# Mutating a minibinder against a Clostridium HicB-like antitoxin protein

## The starting interface

The starting design is a 92-residue minibinder that lays its second strand alongside a strand of the target, a HicB-like antitoxin domain-containing protein from Clostridium. All structures and binding outcomes here are computed predictions, not measurements.

Target sequence: MLKDTYNYPMIFTYSEDEVKIRAVDFEECYSFVEKEKDAVEYAMEILSRTIISYESKKIELPSSTQIFKIELKDNEKLLYLNVWMPYFRGRVKDTYVKKTLTIPSWLDILAKNHNINFSSVLVKALKKELNIEK

Starting binder: SVYMYGPGLQEGVLVLSPDDDPEEELEELREMREEVFDILENGLSNRYMYFYGDDDEELVYEVSDEQLEEMKEASREGFDDAERFLLVQIAR

A model of the two together, with the target as the first chain:
Amino acid sequence: MLKDTYNYPMIFTYSEDEVKIRAVDFEECYSFVEKEKDAVEYAMEILSRTIISYESKKIELPSSTQIFKIELKDNEKLLYLNVWMPYFRGRVKDTYVKKTLTIPSWLDILAKNHNINFSSVLVKALKKELNIEK
Amino acid sequence: SVYMYGPGLQEGVLVLSPDDDPEEELEELREMREEVFDILENGLSNRYMYFYGDDDEELVYEVSDEQLEEMKEASREGFDDAERFLLVQIAR
């Protein structure tokens, strides 16, 4: 049975012109970014993609390193990420385009009050119109 | 910026540095813990989580009882681990 929620540490290593992002528990999970403001969002992306890769290959995820045992160097920061995987699993393998739509305001209010996922409903409706079942 | 409803850790990711004041960070962590668990215990009574994407789209997920309990357990573990880390820094 798949778990939906994980905690994993990530380490940022700062150099003059870039930040290296790496997951402590996944050797293949690393990248480089130029600006710290982009690093947090990207760290979540690469970690979630790595977890999805393990799940798709039916590889057991490593245990999370206990962060209190981690000693940071002067040029390092620790991110402790809590990842809710249903959000990311729903986004894998789809290239999404942004569409701006106009709908009646009363319908917008009603749909929001019923917690309707606008994108999901649109995709489902388009698949039905196109006779696509999956 | 995007705010995630739910455990809150995706937007409230703990960023720790050797140069940070661990006592201030611990206070902030405890406040965040209170906010997250208020959402988990009270804000999800209707079983819906709201996510806002960077593309201005609202994403909503219906949460099962099992998912909610797993979120609570994982969040409790995460906050306990982060607090322990900060307490070790304070003791140094």
């Amino acid at each position: 049975m798949l778990k939906d929620t994980y905690n994993y540490p990530m380490i940022f290593t700062y150099s003059e012109d870039e930040v290296k992002i790496r997951a402590v528990d996944f050797e293949e999970c690393y990248s480089f970014v130029e600006k710290e403001k982009d690093a947090v969002e990207y760290a979540m992306e690469i970690l979630s993609r790595t977890i999805i890769s393990y799940e798709s290959k039916k590889i057991e995820l490593p245990s999370s390193t206990q962060i209190f045992k981690i000693e940071l160097k002067d040029n390092e920061k620790l991110l402790y990420l809590n990842v809710w995987m249903p959000y990311f699993r729903g986004r894998v393998k789809d290239t999404y385009v942004k569409k701006t739509l106009t709908i009646p305001s009363w319908l917008d209010i009603l749909a929001k009050n019923h917690n309707i996922n606008f994108s999901s409903v649109l995709v489902k409706a388009l698949k039905k119109e196109l006779n696509i079942e999956k | 910026s995007v705010y995630m409803y739910g455990p809150g850790l995706q937007e409230g990711v703990l960023v720790l540095s050797p140069d940070d004041d661990p006592e201030e960070e611990l206070e902030e962590l405890r406040e965040m813990r209170e906010e997250v668990f208020d959402i988990l215990e009270n804000g999800l009574s209707n079983r819906y989580m709201y996510f806002y994407g960077d593309d201005d789209e609202e994403l909503v997920y219906e949460v099962s009882d099992e998912q909610l309990e797993e979120m609570k357990e994982a969040s409790r573990e995460g906050f306990d681990d982060a607090e322990r880390f900060l307490l070790v820094q304070i003791a140094r």

Binder Leu14 and Leu16 form backbone hydrogen bonds with target Tyr80 and Leu78. Binder Met49, Phe51, Tyr61 and Met71 gather around target Trp84. The binder's second helix runs from target Asp4 and Thr5, past Asn7 and Tyr80, to Ile67 and Phe68.

Mutations are always in the binder. Each design is built from and compared with the incumbent, the best design so far.

## The second helix and its neighbours

Q: What does E70M+M71L do to predicted binding?

A: It weakens it greatly, and the model cannot place the binder with confidence. In the incumbent, binder Glu70 hydrogen-bonds to the backbone of target Asp4 and Thr5, which methionine is poorly equipped to do. Leucine also has less reach than Met71 toward target Trp84. Either change could be responsible.

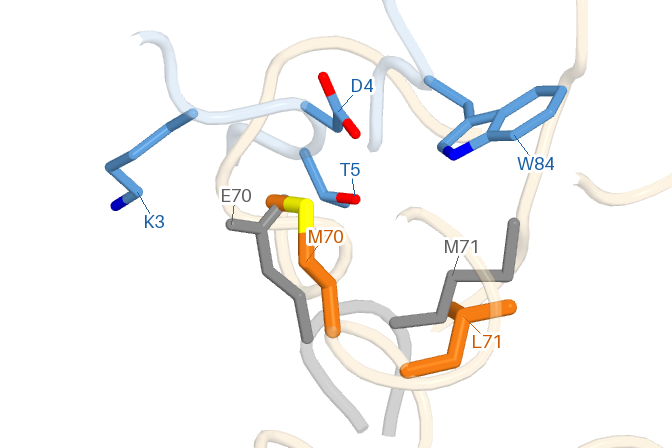
E70M+M71L laid onto the earlier pose near target Lys3, Asp4, Thr5 and Trp84, with old side chains gray, new ones orange and target residues blue. Each close-up shows one of several predicted models, with close polar atoms joined by dashes; some don't hold up in repeat predictions, and the text doesn't count them.

Q: True or false: Q10R+G78F is predicted to bind less tightly than the incumbent.

A: False; it is predicted to bind far more tightly and becomes the incumbent. Binder Gln10 only grazes the target, whereas Arg10 hydrogen-bonds to target Tyr87 and rests against Tyr87 and Phe88. Binder Phe78 lies against target Asn7, Tyr80, Leu81 and Asn82, plausibly filling space that glycine leaves empty. The two share the credit.

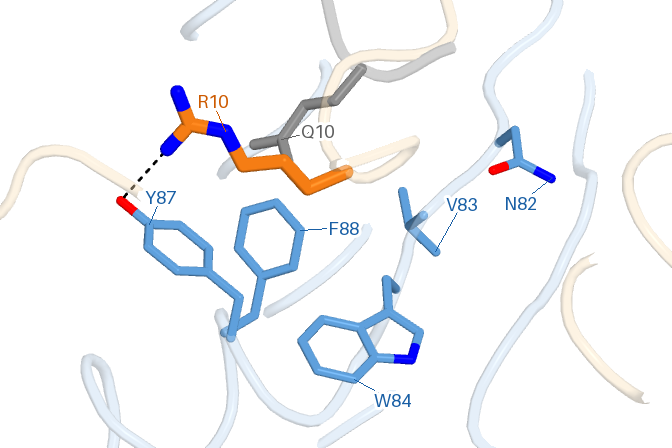
Q10R near target Asn82, Trp84, Tyr87 and Phe88, with the old binder laid onto the new pose.

Q: How does E70N+R84Y change predicted affinity?

A: It lowers it. Binder Tyr84 touches target Phe68 just as arginine does, but Asn70 makes no lasting contact. The shorter side chain probably cannot reach the target backbone at Asp4 and Thr5, though neither mutation is tested alone.

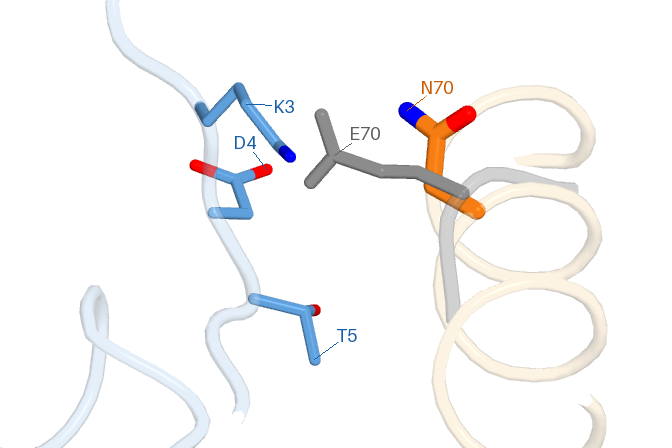
E70N beside target Lys3, Asp4 and Thr5.

Q: Predict the direction in which F51I+F78S shifts affinity.

A: Sharply downward in the model, which finds no reliable binding position. The binder gives up one ring against target Trp84 and Tyr87 and another against target Asn7, Tyr80, Leu81 and Asn82. Smaller side chains presumably leave these surfaces uncovered.

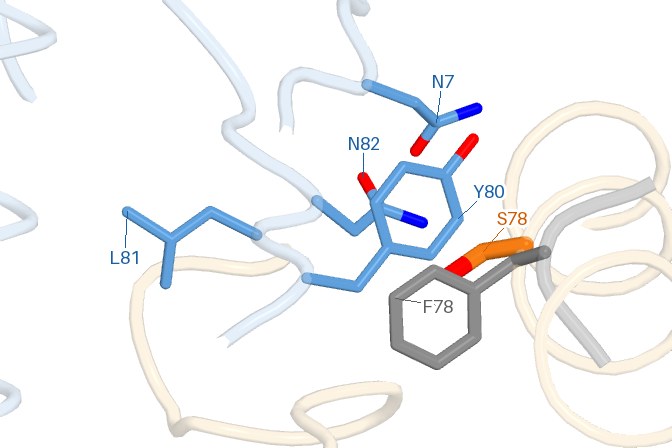
F78S beside target Asn7, Tyr80, Leu81 and Asn82.

Q: With D55K, would you expect a stronger or weaker binder?

A: Neither; predicted binding is comparable, and the incumbent stays. This binder loop position has no lasting target contact with either charge, which likely explains the indifference.

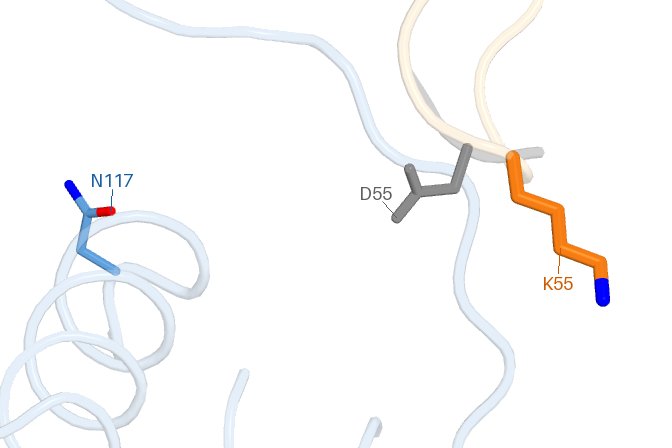
D55K, shown with target Asn117.

Q: Characterise the predicted binding outcome of A74G+F85I.

A: Impaired. Binder Gly74 keeps the backbone hydrogen bond to target Asn7 but loses alanine's packing against Thr5, and glycine tends to loosen helices. Binder Ile85 still meets target Ile67 and Phe68 but no longer reaches Leu78. Both losses may matter.

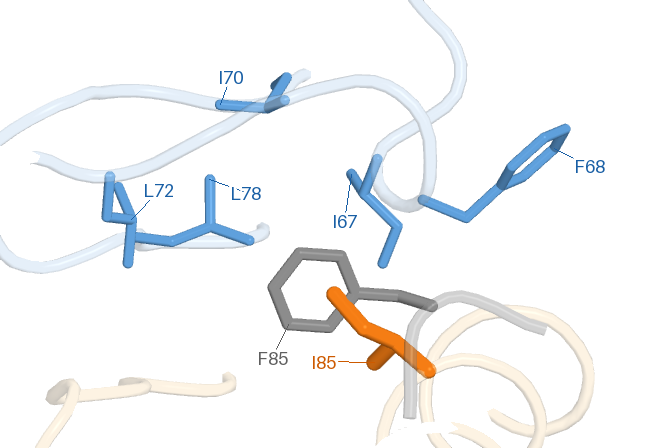
F85I among target Ile67, Phe68, Ile70, Leu72 and Leu78.

Q: What does L9T+R10M+Q67I+E70H do to predicted binding?

A: It weakens it greatly. Binder position 9 stays marginal, while Met10 loses arginine's hold on target Tyr87 and Phe88. Binder Ile67 and His70 give up the hydrogen bonds to target Asp4 and Thr5. Losing polar anchors in separate regions is a plausible cause.

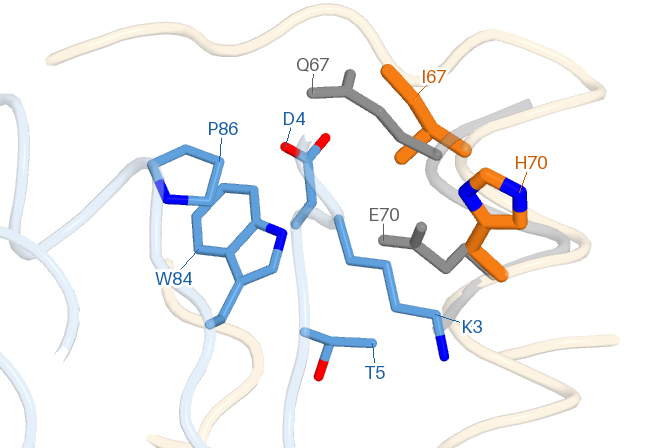
E70H and Q67I near target Lys3, Asp4, Thr5, Trp84 and Pro86.

## The paired strands and surrounding contacts

Q: True or false: L16D+E70S is predicted to bind less tightly than the incumbent.

A: True, and the binder shifts position. Binder Asp16 gains a salt bridge to target Lys77 but loses leucine's packing and backbone pairing with Leu78. Binder Ser70 loses steady contact, and strand pairing with target Asn82 also goes. The new charge pair apparently cannot compensate.

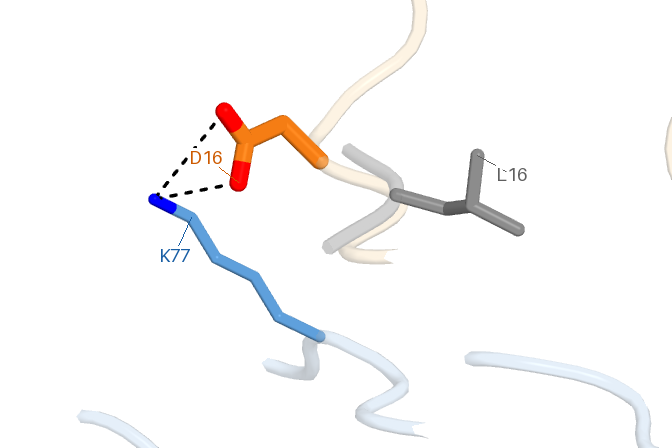
L16D beside target Lys77, with the old binder laid onto the new pose.

Q: How does M71R change predicted affinity?

A: It lowers it. Binder Arg71 still touches target Trp84, but binder Phe51 loses Trp84, Tyr61 loses target Tyr87, and Glu70 loses its bond to the target's Thr5 backbone. A charged group may unsettle this largely nonpolar cluster.

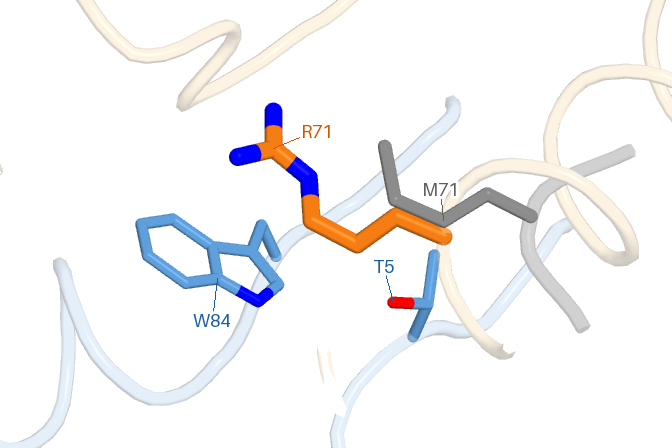
M71R near target Thr5 and Trp84.

Q: Predict the direction in which G12I shifts affinity.

A: Upward in the model, making this the incumbent. Binder Ile12 keeps the backbone pairing with target Asn82 and adds side-chain packing against it. Isoleucine branches close to the backbone and favors strands, so it may also steady an edge that glycine leaves flexible.

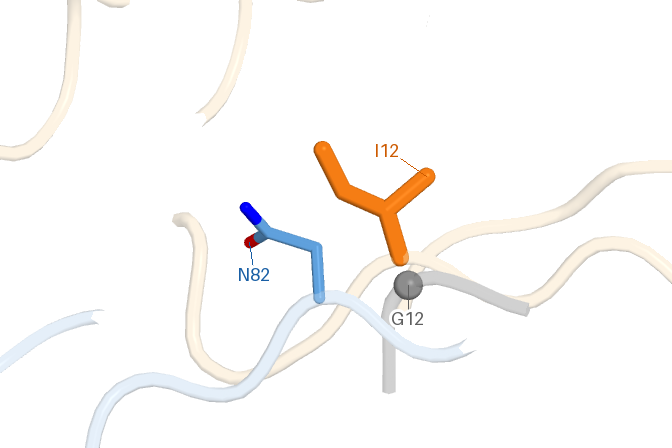
G12I beside target Asn82.

Q: With V60K+V63K+A74L+F78E, would you expect a stronger or weaker binder?

A: Much weaker by prediction, with no dependable placement. Binder Val60 has no steady target contact to lose, but charges replace Val63 against target Trp84 and Phe78 against the target strand. Binder Leu74 may also crowd target Thr5. The individual effects cannot be separated.

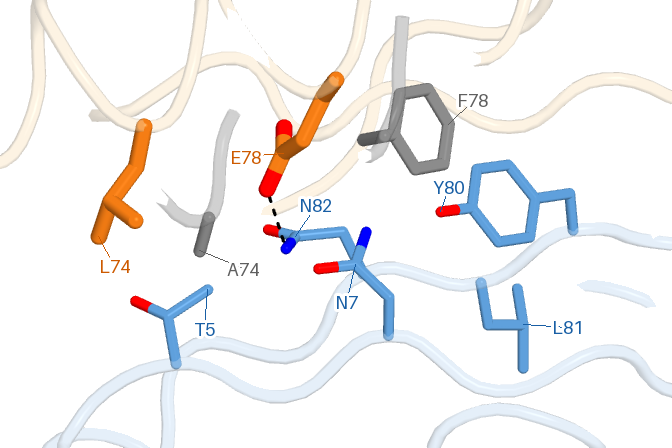
F78E and A74L near target Thr5, Asn7, Tyr80, Leu81 and Asn82.

Q: Characterise the predicted binding outcome of G53E.

A: Essentially unchanged, so it is not kept. Binder Glu53 adds a hydrogen bond to target Tyr87 and a salt bridge to Arg91. The contacts do not explain the tie, although such pairs often barely repay the cost of shedding water.

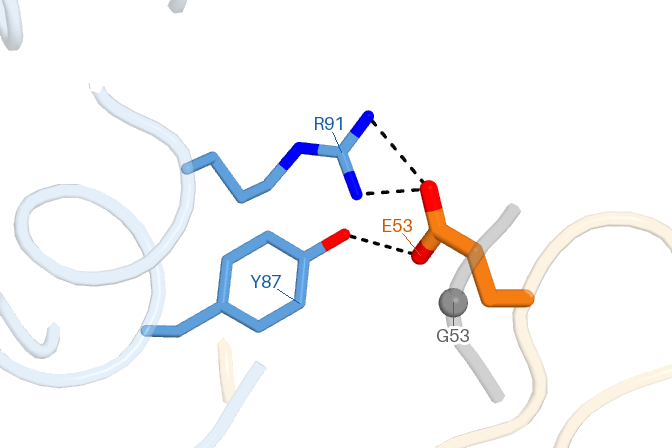
G53E near target Tyr87 and Arg91.

## The helix face and the strand beside it

Q: What does R10Q+A74S+R84E+F85Y do to predicted binding?

A: It strengthens it, and all four mutations carry forward. Binder Ser74 adds hydrogen bonds to target Thr5 and Asn82 while staying small. Binder Tyr85 preserves the ring's contacts with target Ile67, Phe68 and Leu78, and Glu84 still touches Phe68. The restored binder Gln10 gives up arginine's hydrogen bonds but lies against target Trp84 and Tyr87. Serine's bonds are an appealing explanation, but no design isolates them.

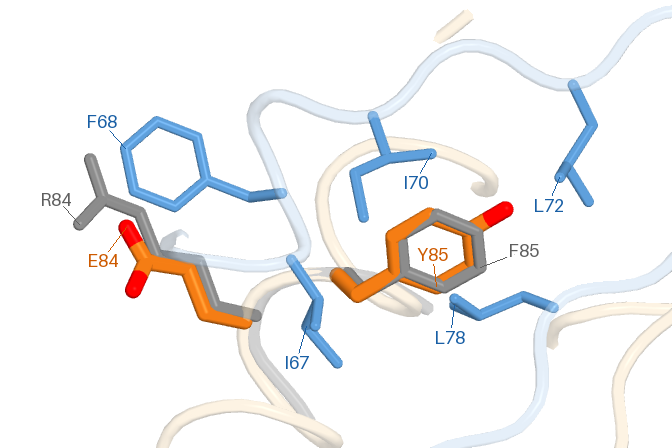
F85Y and R84E near target Ile67, Phe68, Ile70, Leu72 and Leu78.

Q: True or false: L14K+V15L is predicted to bind less tightly than the incumbent.

A: True, by a wide margin. Binder Lys14 keeps the backbone pairing with target Tyr80 but loses leucine's packing against it. Binder Leu15 presses on target Phe12, Lys77 and Leu79, where valine makes only light contact. The binder moves, perhaps pushed by the extra bulk.

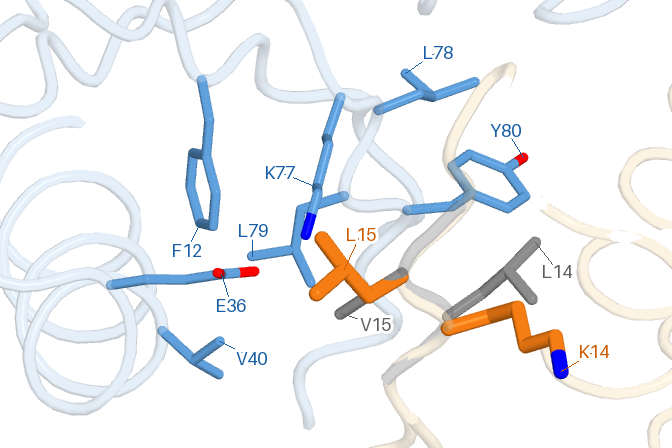
V15L and L14K near target Phe12, Val40, Lys77, Leu79 and Tyr80.

Q: How does V15W change predicted affinity?

A: It lowers it greatly. Binder Trp15 contacts target Phe12, Val40, Lys77 and Leu79, yet farther along the strand binder Glu11 loses its packing on target Asn82 and its bond to the Trp84 backbone. This single mutation suggests that bulk here disturbs the strand's fit.

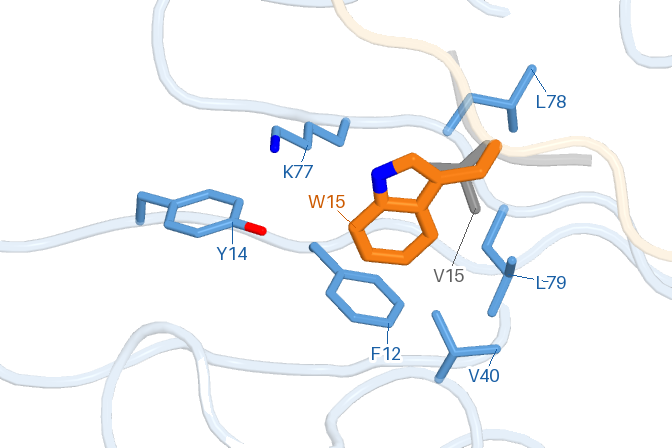
V15W among target Phe12, Tyr14, Val40, Lys77 and Leu79.

Q: Predict the direction in which Y61L+Y85S shifts affinity.

A: Downward in the model. Binder Leu61 retains tyrosine's contacts with target Trp84 and Pro86, while Ser85 falls short of target Leu78. That echoes the isoleucine at binder position 85, though removing either ring could contribute.

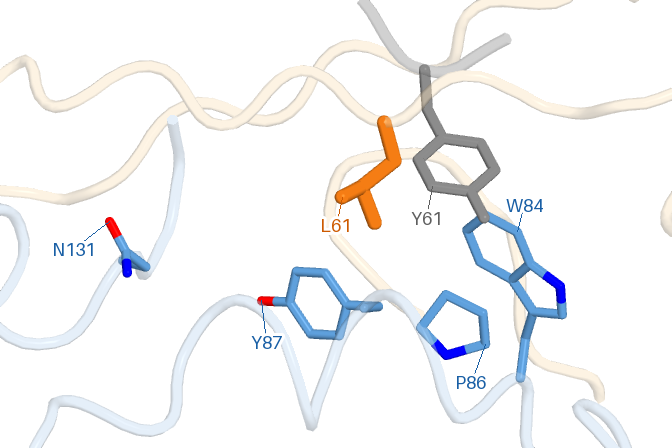
Y61L near target Trp84, Pro86, Tyr87 and Asn131.

Q: With V15M+E77T+F78A+Y85L, would you expect a stronger or weaker binder?

A: Far weaker by prediction, and differently seated. Binder Ala78 merely brushes the surface phenylalanine covers, and Leu85 misses target Leu78. Binder Met15 adds length against target Leu79, while position 77 remains peripheral. Lost rings and added bulk probably combine.

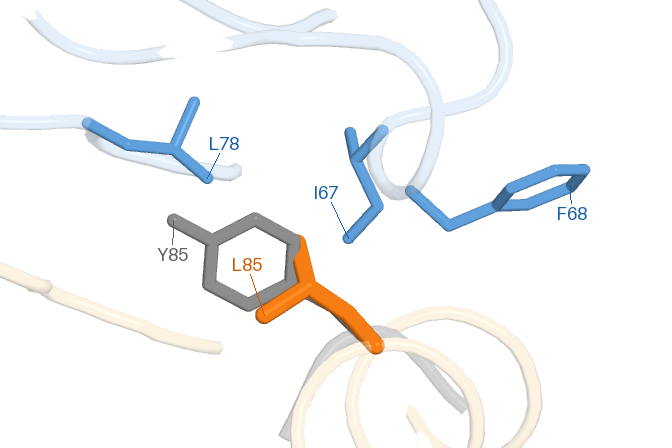
Y85L near target Ile67, Phe68 and Leu78, with the old binder laid onto the new pose.

Q: Characterise the predicted binding outcome of S17D+S74I.

A: Severely impaired, with the binder displaced. Binder Asp17 forms a salt bridge with target Lys77. Binder Ile74 trades serine's hydrogen bonds to target Thr5 and Asn82 for packing against Lys3, Thr5 and Tyr6. As with leucine there, the side chain may be too large.

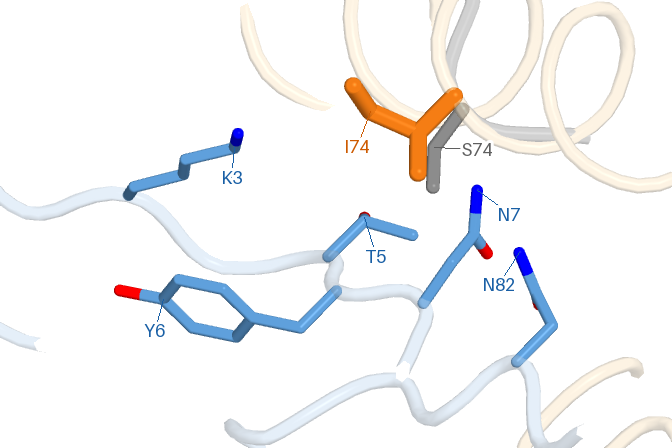
S74I near target Lys3, Thr5, Tyr6, Asn7 and Asn82, with the old binder laid onto the new pose.

Q: What does I12Q do to predicted binding?

A: It weakens it. Binder Gln12 keeps both backbone pairing and packing with target Asn82, so its own contacts do not explain the drop. Binder Gln10 loses target Tyr87 and Leu16 loses its packing on target Leu78, consistent with isoleucine holding the strand in better shape.

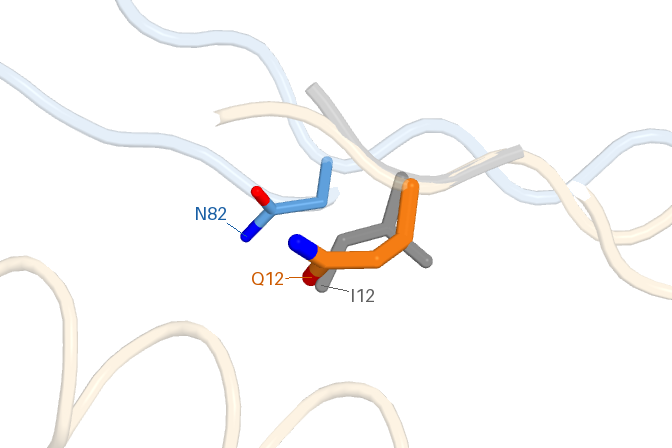
I12Q beside target Asn82.

## The whole interface

The best design is the one produced by R10Q+A74S+R84E+F85Y. It differs from the start by G12I+A74S+G78F+R84E+F85Y and is predicted to bind far better, with a confidently modelled interface.

Final binder: SVYMYGPGLQEIVLVLSPDDDPEEELEELREMREEVFDILENGLSNRYMYFYGDDDEELVYEVSDEQLEEMKESSREFFDDAEEYLLVQIAR

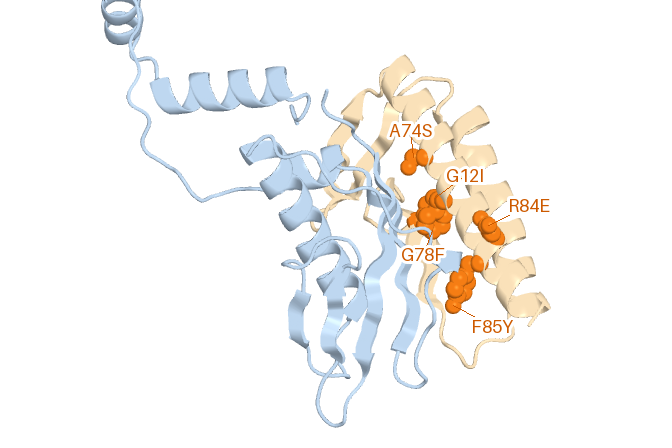
The final complex, with the target pale blue, the binder pale orange and side chains that differ from the start as orange spheres.

The predictions favor a binder strand whose positions 12, 14 and 16 pair with target Asn82, Tyr80 and Leu78. Isoleucine suits position 12, the leucines at 14 and 16 are worth keeping, and position 15 does best with compact valine.

On the binder helix, they favor phenylalanine at 78 against target Asn7, Tyr80, Leu81 and Asn82, and an aromatic ring at 85 that reaches target Leu78 as well as Ile67 and Phe68. Position 74 suits a small side chain such as serine. Binder Gln67 and Glu70 supply hydrogen bonds at target Asp4 and Thr5, and every design replacing Glu70 fares worse despite its like charge with Asp4. Around target Trp84, the favored binder keeps Met49, Phe51, Tyr61 and Met71. Most of these preferences come from combined mutations and are less certain than those at 12, 15 and 71.

The predictions argue against bulk at binder positions 15 and 74, positive charge at 71, and shrinking the rings at 78 and 85. They also give no reason to chase salt bridges to target Lys77 or Arg91, since no design that adds one improves predicted binding.